# Shaping a helical minibinder against a Sel1 repeat protein

The target was a Sel1 repeat family protein from Gammaproteobacteria, possibly a single domain of it. Its site was mostly helical, combining aromatic and aliphatic patches with charged side chains.

Target sequence: MRYSWLILLVLLVGCASRPSERAIINMPVSDVLPLAEEGDSNAMHALCYRYLYGEDGAQKNYETAFKWCEKSALTGQSSSLTLLAEMYYLGQYVKRDYDKAFTYYKKAAGKDHNHAQFMLFVMYNSGQSVEKDIKKAEYWIKRAARNGNPQAQKILRN

Starting binder, 78 residues: MLDELEMMEKILKAGLEEVKEAKKTIKNKRERKMIFRNAYMVPMAMIFSAEDGKNKELADPNSPLFKLAEELMQAIEE

Predicted starting complex, target first:
């Protein structure tokens, strides 16, 4: 009985010790790095973001950003899928590849990431990776707007 | 549906409006920068396509879309 509640308390404390995504935003890189190395997908995303843009104590480093984004994206983290797609779309560290960008944007868009949904609209409208398809473009811009994408909302308002 | 060039103009104008509005109304720096980064994706892709020999009209500094893309990029950088 005593060992039962101690085991439960340790499990609850262990779960409760994981910082929220918002708490990670305020951590220095030195505190985020061990969390990312232990597999916390939000910590991995935070490192990708920081190294991609050179923010929050990280100098811009596309190779480091790519490595962390790949790891975070494997967990299905939609913001990391979106940043990984961005790297392929622009050719940051990797050769520009619209097919890979589309693949990762589609995964993130399926998780309701509104910027990824907006980028699918752009890609269908312009025939990037896929043939131009006005009906699919309309589908994705409407979903992006419904999910709060401000550019999509402005385009549809007019 | 608008043709591709007309829709691209709408995309760039919406991005420019969003950047200008965020500068005035959004005080959180991280939130504001996210809006800027989202808005710059399309103009950067247009510039890269022009450099690759696609959309040669965008290589003309006087083209309306090139000027609009540059205006958006300048608004982001300011």

All structures and binding effects described here were computed, not measured. Each trial mutated the current lead, meaning the best binder so far.

## Helix 2 and the start of helix 1

Trial 1 made R37Y in helix 2, where Arg37 hydrogen-bonded to target Tyr49, lay against Tyr53 and formed a salt bridge with Glu55. With R37Y in place, the binder was predicted to bind about as well, and the starting design stayed. The ring met both target tyrosines and hydrogen-bonded to Glu55, plausibly compensating for the lost charge.

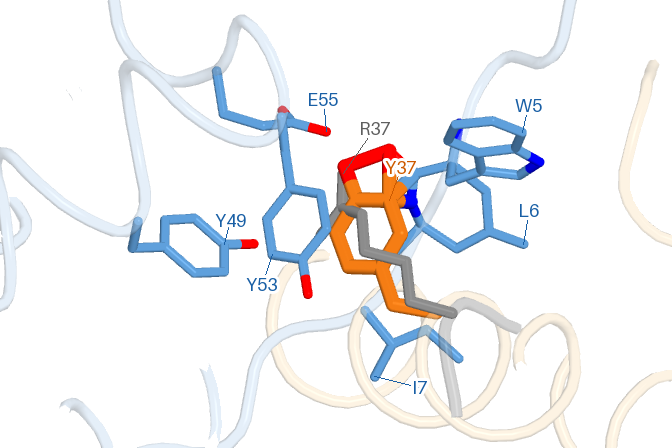
R37Y, with the old side chain gray, the new one orange and target residues, including Tyr49, Tyr53 and Glu55, blue. Throughout, dashed lines are the polar contacts of just the one model drawn; a bond that most other predictions lack is treated as absent in the text.

Trial 2 paired M1L with I11M. Met1 touched target Ile134 and Glu138, while Ile11 in helix 1 sat against target Phe118, Phe121 and Ile155. The predicted effect on affinity was severely detrimental. No reliable bound arrangement emerged, so neither mutation could be singled out.

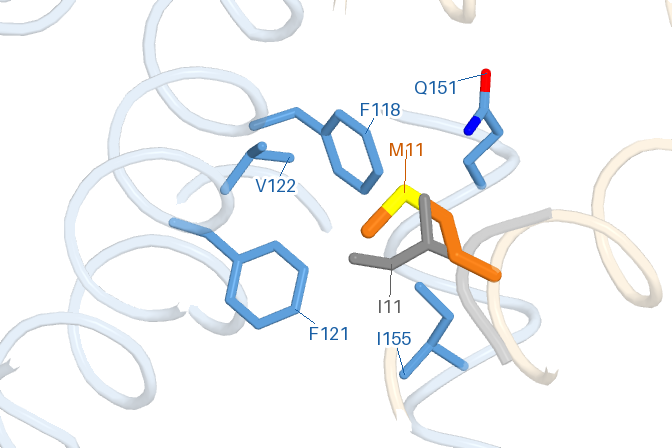
I11M overlaid on the earlier pose, near target Phe118, Phe121 and Ile155.

Trial 3, A45L, enlarged a helix 2 alanine that rested on target Tyr89. The computed effect on binding was strongly negative. The binder could not be placed with confidence, perhaps because leucine needed more room than this close approach allowed.

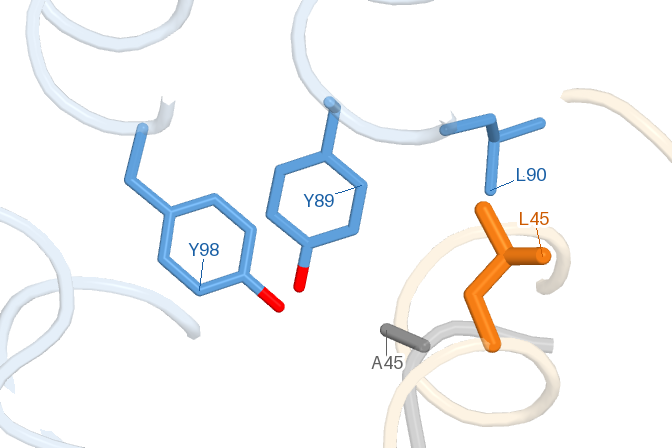
A45L overlaid on the earlier pose, near target Tyr89, Leu90 and Tyr98.

Trial 4, R37K, returned to the arginine facing target Tyr49, Tyr53 and Glu55. The mutation lowered predicted affinity. Lysine still touched Tyr53 but paired with target Glu86. Tyrosine had given up the Glu55 salt bridge without penalty, so the relocated charge may have mattered more than that loss.

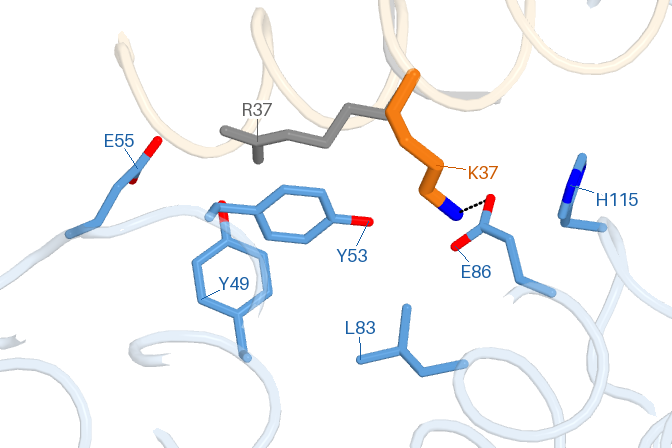
R37K among target Tyr49, Tyr53, Glu55 and Glu86.

Trial 5, F48Q, replaced a helix 2 ring lying against target Leu90 and Arg96. Against the current lead, the predicted advantage went to the variant, and F48Q was carried forward. Glutamine kept both contacts and added hydrogen bonds to Arg96 and the Leu90 backbone, probably satisfying polar groups that phenylalanine could only cover.

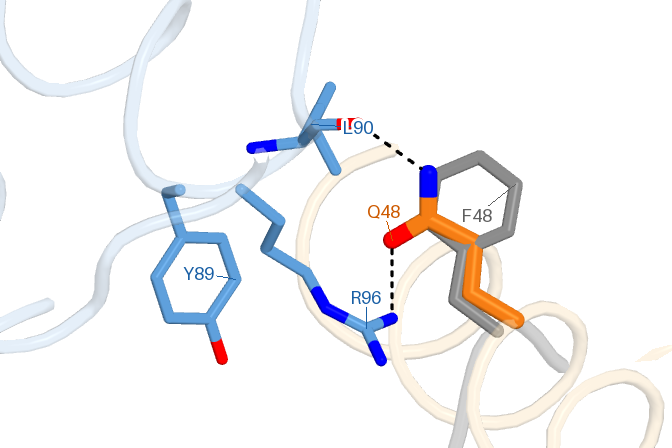
F48Q beside target Tyr89, Leu90 and Arg96.

## Around target Tyr89 and Leu90, and across to helix 1

Trial 6 combined R37V and M41I. In the new lead, Arg37 touched only target Tyr53, while Met41 nestled among target Glu86, Tyr89, Leu90 and Met119. The pair seemed to leave predicted affinity where it was, and was not kept. Valine retained Tyr53, and isoleucine held methionine's partners while adding target His115, suggesting that branched aliphatic side chains could supply similar packing.

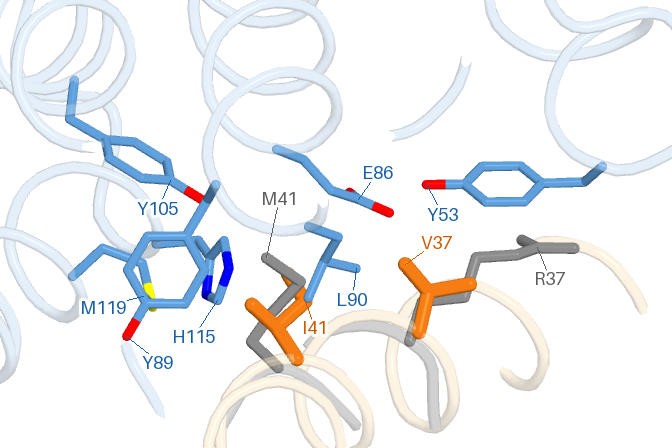
M41I and R37V near target Tyr53, Glu86, Tyr89, Leu90 and Met119.

Trial 7 made M41Y in that same pocket, along with D52W, which replaced an aspartate salt-bridged to target Arg96. With both in place, the binder was expected to bind far worse. Tyr41 hydrogen-bonded to target Glu86 but lost Tyr89, Trp52 only grazed target Tyr98, and binder Val42 left target Val122. Crowding, the missing salt bridge or both could have been responsible.

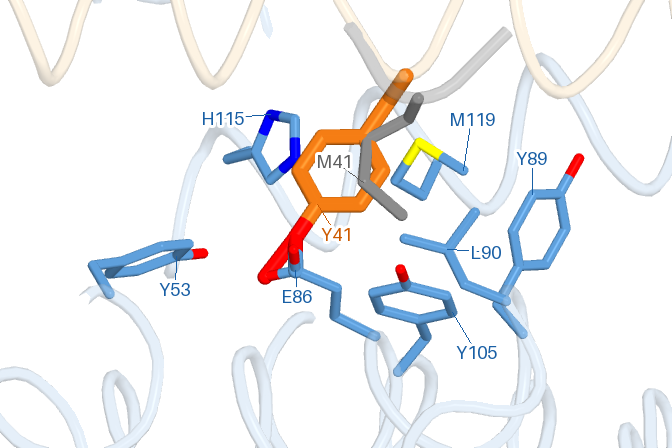
M41Y among target Glu86, Tyr89, Leu90, His115 and Met119.

Trial 8 joined E18A with M44Q. Glu18 in helix 1 touched target Pro150 and salt-bridged to Lys154, while Met44 in helix 2 leaned on target Leu90. The modelled effect on affinity was detrimental. Ala18 kept only Pro150, and Gln44 merely brushed target Leu90 and Gln92. New contacts from binder Ile35 and Asn38 apparently did not make up the difference.

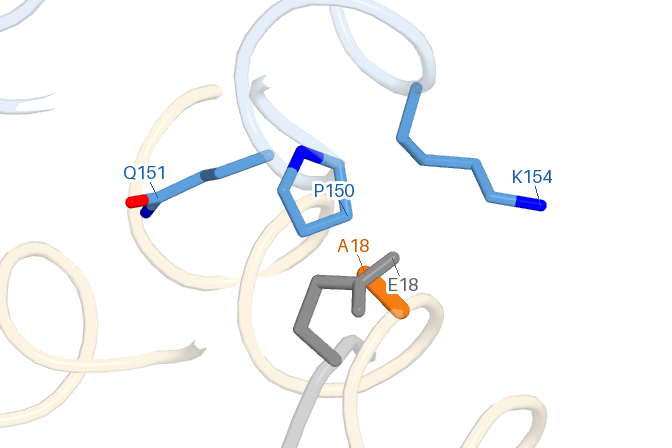
E18A near target Pro150, Gln151 and Lys154.

Trial 9, A45V, revisited the alanine on target Tyr89. Its predicted effect on binding was negative. Valine still met Tyr89, but binder Tyr40 lost target Leu90. Together with the leucine result, this suggested a tight space, although valine's weaker preference for helices may also have contributed.

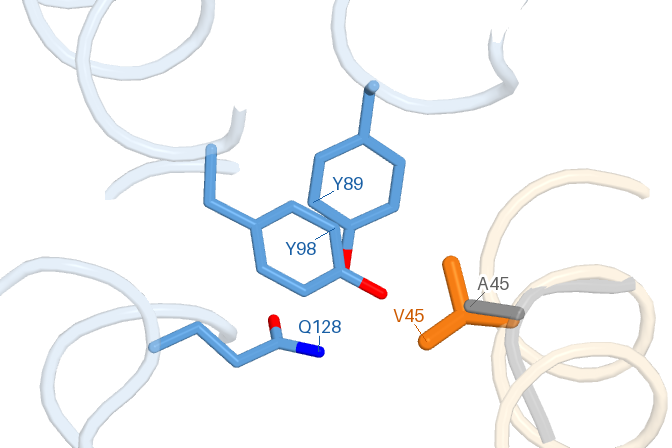
A45V beside target Tyr89, Tyr98 and Gln128.

Trial 10, Q48W, replaced the glutamine hydrogen-bonded to target Arg96 and the Leu90 backbone. The mutation sharply lowered computed affinity. Like phenylalanine, tryptophan touched both residues without either hydrogen bond, supporting the inference that polar bonding mattered more here than a broad ring.

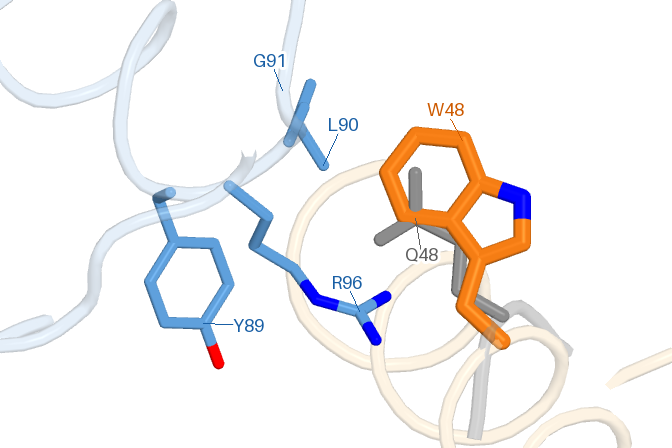
Q48W near target Tyr89, Leu90, Gly91 and Arg96.

Trial 11, K10Y, changed a helix 1 lysine that only skimmed target Ile155. In predicted binding, the advantage stayed with the current lead. Tyrosine made glancing contact with target Ile155 and Asn158. Elsewhere, hydrogen bonds from binder Ile11 to target Gln151 and from binder Gln48 to target Arg96 disappeared, but the local contacts offered no clear explanation.

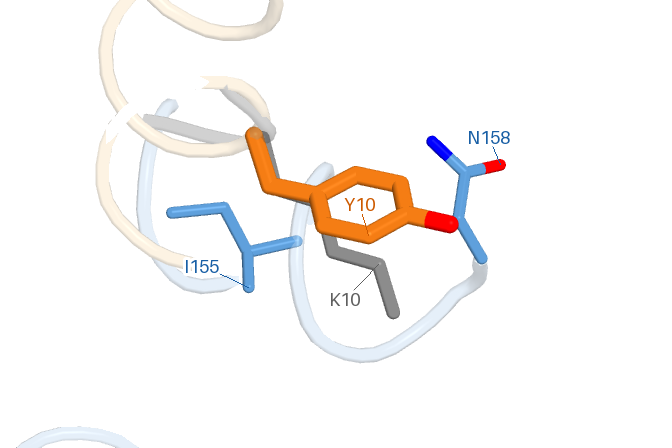
K10Y beside target Ile155 and Asn158.

## The N-terminal loop and the middle of helix 2

Trial 12 combined L2I, at a loop position with no steady target partner, and M44Q, at the methionine on target Leu90. Modelled affinity appeared to stay where it was, and the lead was unchanged. This time Gln44 rested against Leu90. Its tolerance here pointed to E18A as the likelier cause in trial 8, though neither trial tested a mutation alone.

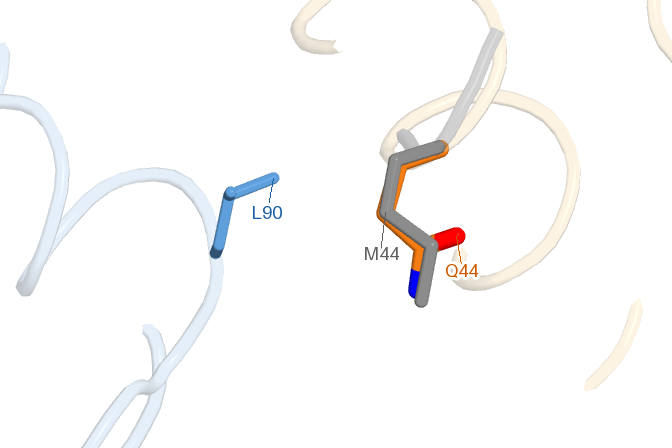
M44Q beside target Leu90.

Trial 13, N38Q, lengthened a helix 2 amide touching target His115. With N38Q in place, the binder was predicted to bind about the same, so Asn38 stayed. Glutamine also touched His115, and its extra methylene seemingly brought nothing new.

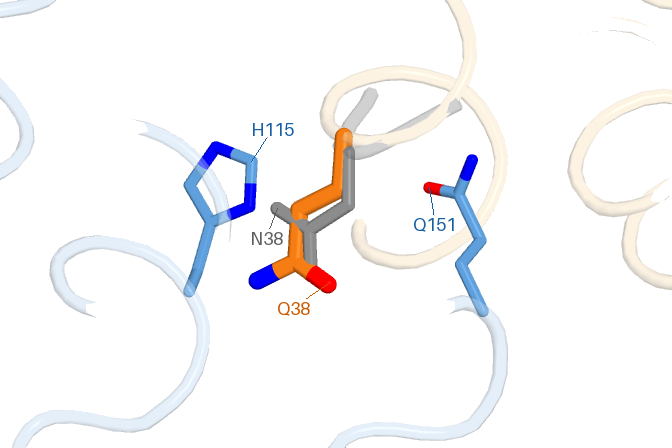
N38Q near target His115 and Gln151.

Trial 14, L2V, shortened the loop leucine that lacked a steady target contact. No appreciable effect on affinity was expected, and the lead stood. Valine likewise found no partner. The backbone hydrogen bond between binder Ile11 and target Gln151 vanished, suggesting that this bond alone was not decisive.

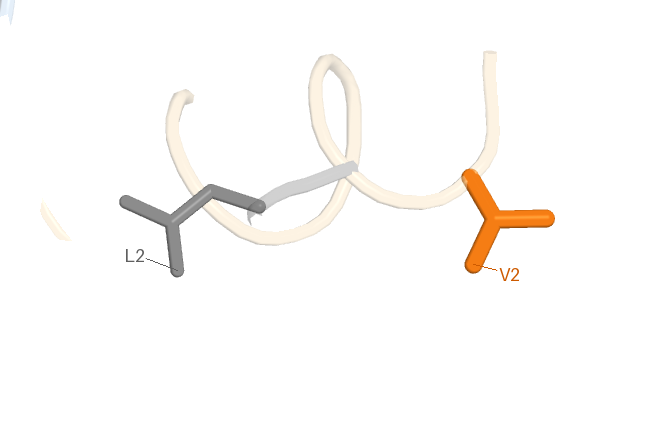
L2V, with the old binder overlaid on the new pose and no target residue close enough to draw.

Trial 15, Y40F, removed the hydroxyl from a helix 2 ring resting on target Leu90. The computed effect on binding was neutral, and Tyr40 remained. Phenylalanine made the same contact, so the hydroxyl probably contributed little.

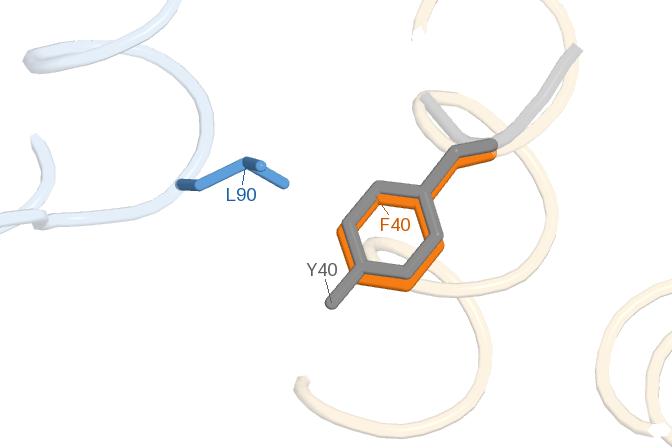
Y40F beside target Leu90.

## Helix 1 and the target's C-terminal region

Trial 16, A14E, changed an alanine tucked against target Gln151, Lys154 and Ile155. The mutation greatly lowered predicted affinity. No dependable complex was obtained. Despite the nearby lysine, a long, charged side chain probably could not be accommodated where the helices approached so closely.

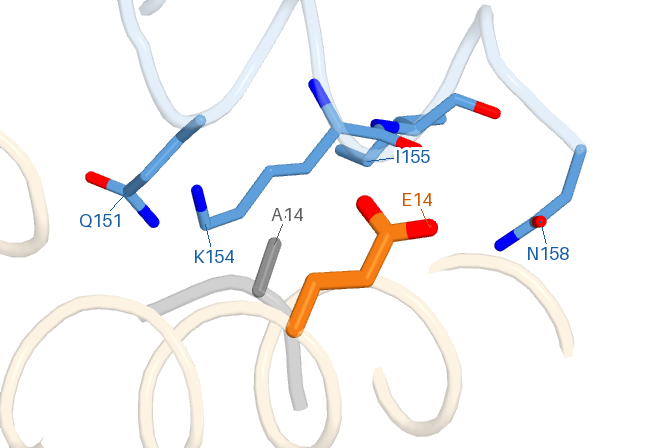
A14E overlaid on the earlier pose, near target Gln151, Lys154 and Ile155.

Trial 17 made A14G at the same spot, together with K33Y, which replaced a helix 2 lysine salt-bridged to target Glu55. The predicted advantage went to the current lead by a wide margin. Gly14 scarcely reached target Lys154, binder Glu17 and Glu18 lost their packing, and Tyr33 traded the salt bridge for contact with target Tyr53. Glycine may have loosened helix 1, but the two effects could not be separated.

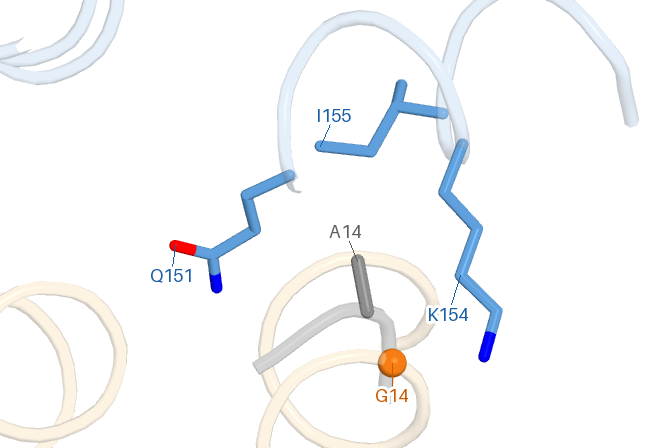
A14G facing target Gln151, Lys154 and Ile155.

Trial 18 paired D3T with E4T. Asp3 in the loop had no steady target partner, while Glu4 in helix 1 formed a salt bridge with target Lys132. The pair appeared to leave predicted affinity higher, and both mutations were carried forward. Thr3 remained without a partner, whereas Thr4 hydrogen-bonded to target Lys132 and the Asn125 backbone, and binder Met1 regained a contact with target Ile134. The shorter polar side chain may have seated this end more closely, though the credit belonged to the pair.

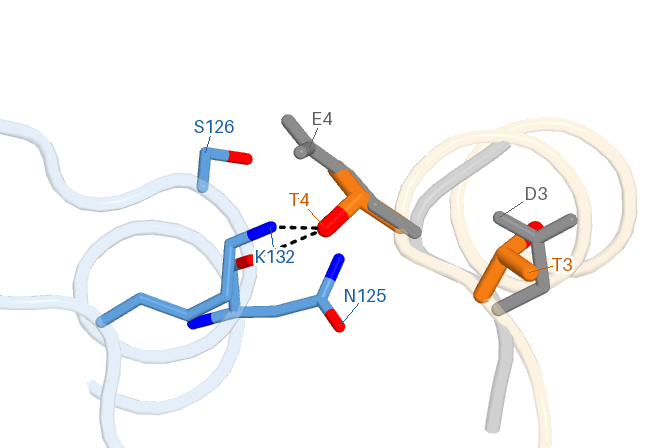
E4T and D3T near target Asn125, Ser126 and Lys132.

Trial 19 combined A14V and Q48E. Ala14 sat against target Gln151, Lys154 and Ile155, and Gln48 hydrogen-bonded to target Arg96 and the Leu90 backbone. With both mutations in place, the binder was predicted to bind worse. Val14 kept alanine's partners, but binder Ile11 lost target Phe118 and Gln151. Glu48 salt-bridged to Arg96 and lost Leu90. Either valine's bulk or glutamate's inability to donate a hydrogen bond could explain the decline.

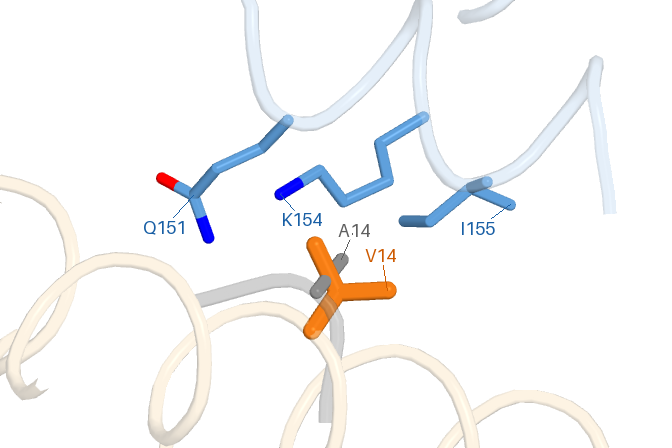
A14V facing target Gln151, Lys154 and Ile155.

## The interface as a whole

The best design came from trial 18 and carried D3T, E4T and F48Q. It was predicted to bind far better than the start, with a confidently modelled interface.

Final binder: MLTTLEMMEKILKAGLEEVKEAKKTIKNKRERKMIFRNAYMVPMAMIQSAEDGKNKELADPNSPLFKLAEELMQAIEE

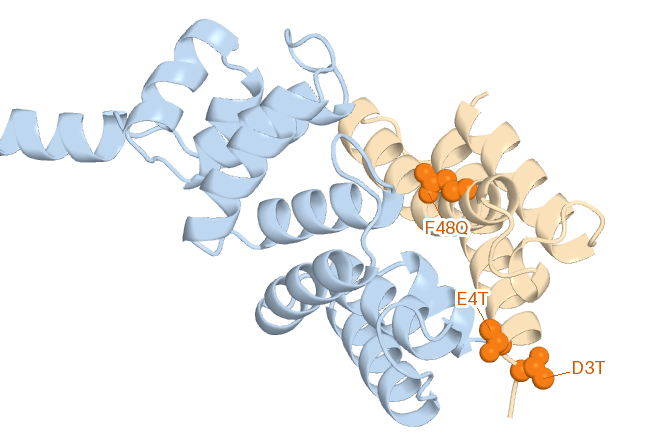
The final complex, with the target pale blue, the binder pale orange and side chains that differ from the start as orange spheres.

On binder helix 2, the predictions favored glutamine at position 48, hydrogen-bonding to target Arg96 and the Leu90 backbone, and alanine at 45 against target Tyr89. An aliphatic residue at 41 filled the neighboring pocket, while Asp52 paired with Arg96. Positions 37, 38, 40 and 44 tolerated some substitution, as did loop position 2.

On helix 1, they favored alanine at 14, between Ile11 on the target's Phe118 and Phe121 patch and acidic residues around target Lys154. Threonines at 3 and 4 were favored together, with Thr4 reaching the target backbone. Evidence for positions 11, 18, 41 and 52 likewise came only from paired mutations.

The predictions argued against larger side chains at 14 and 45, aromatic rings at 48, lysine at 37 and tyrosine at 10. Overall, they favored small residues where the helices met closely, hydrophobic packing beside them, and neutral polar side chains able to bond to the target's backbone.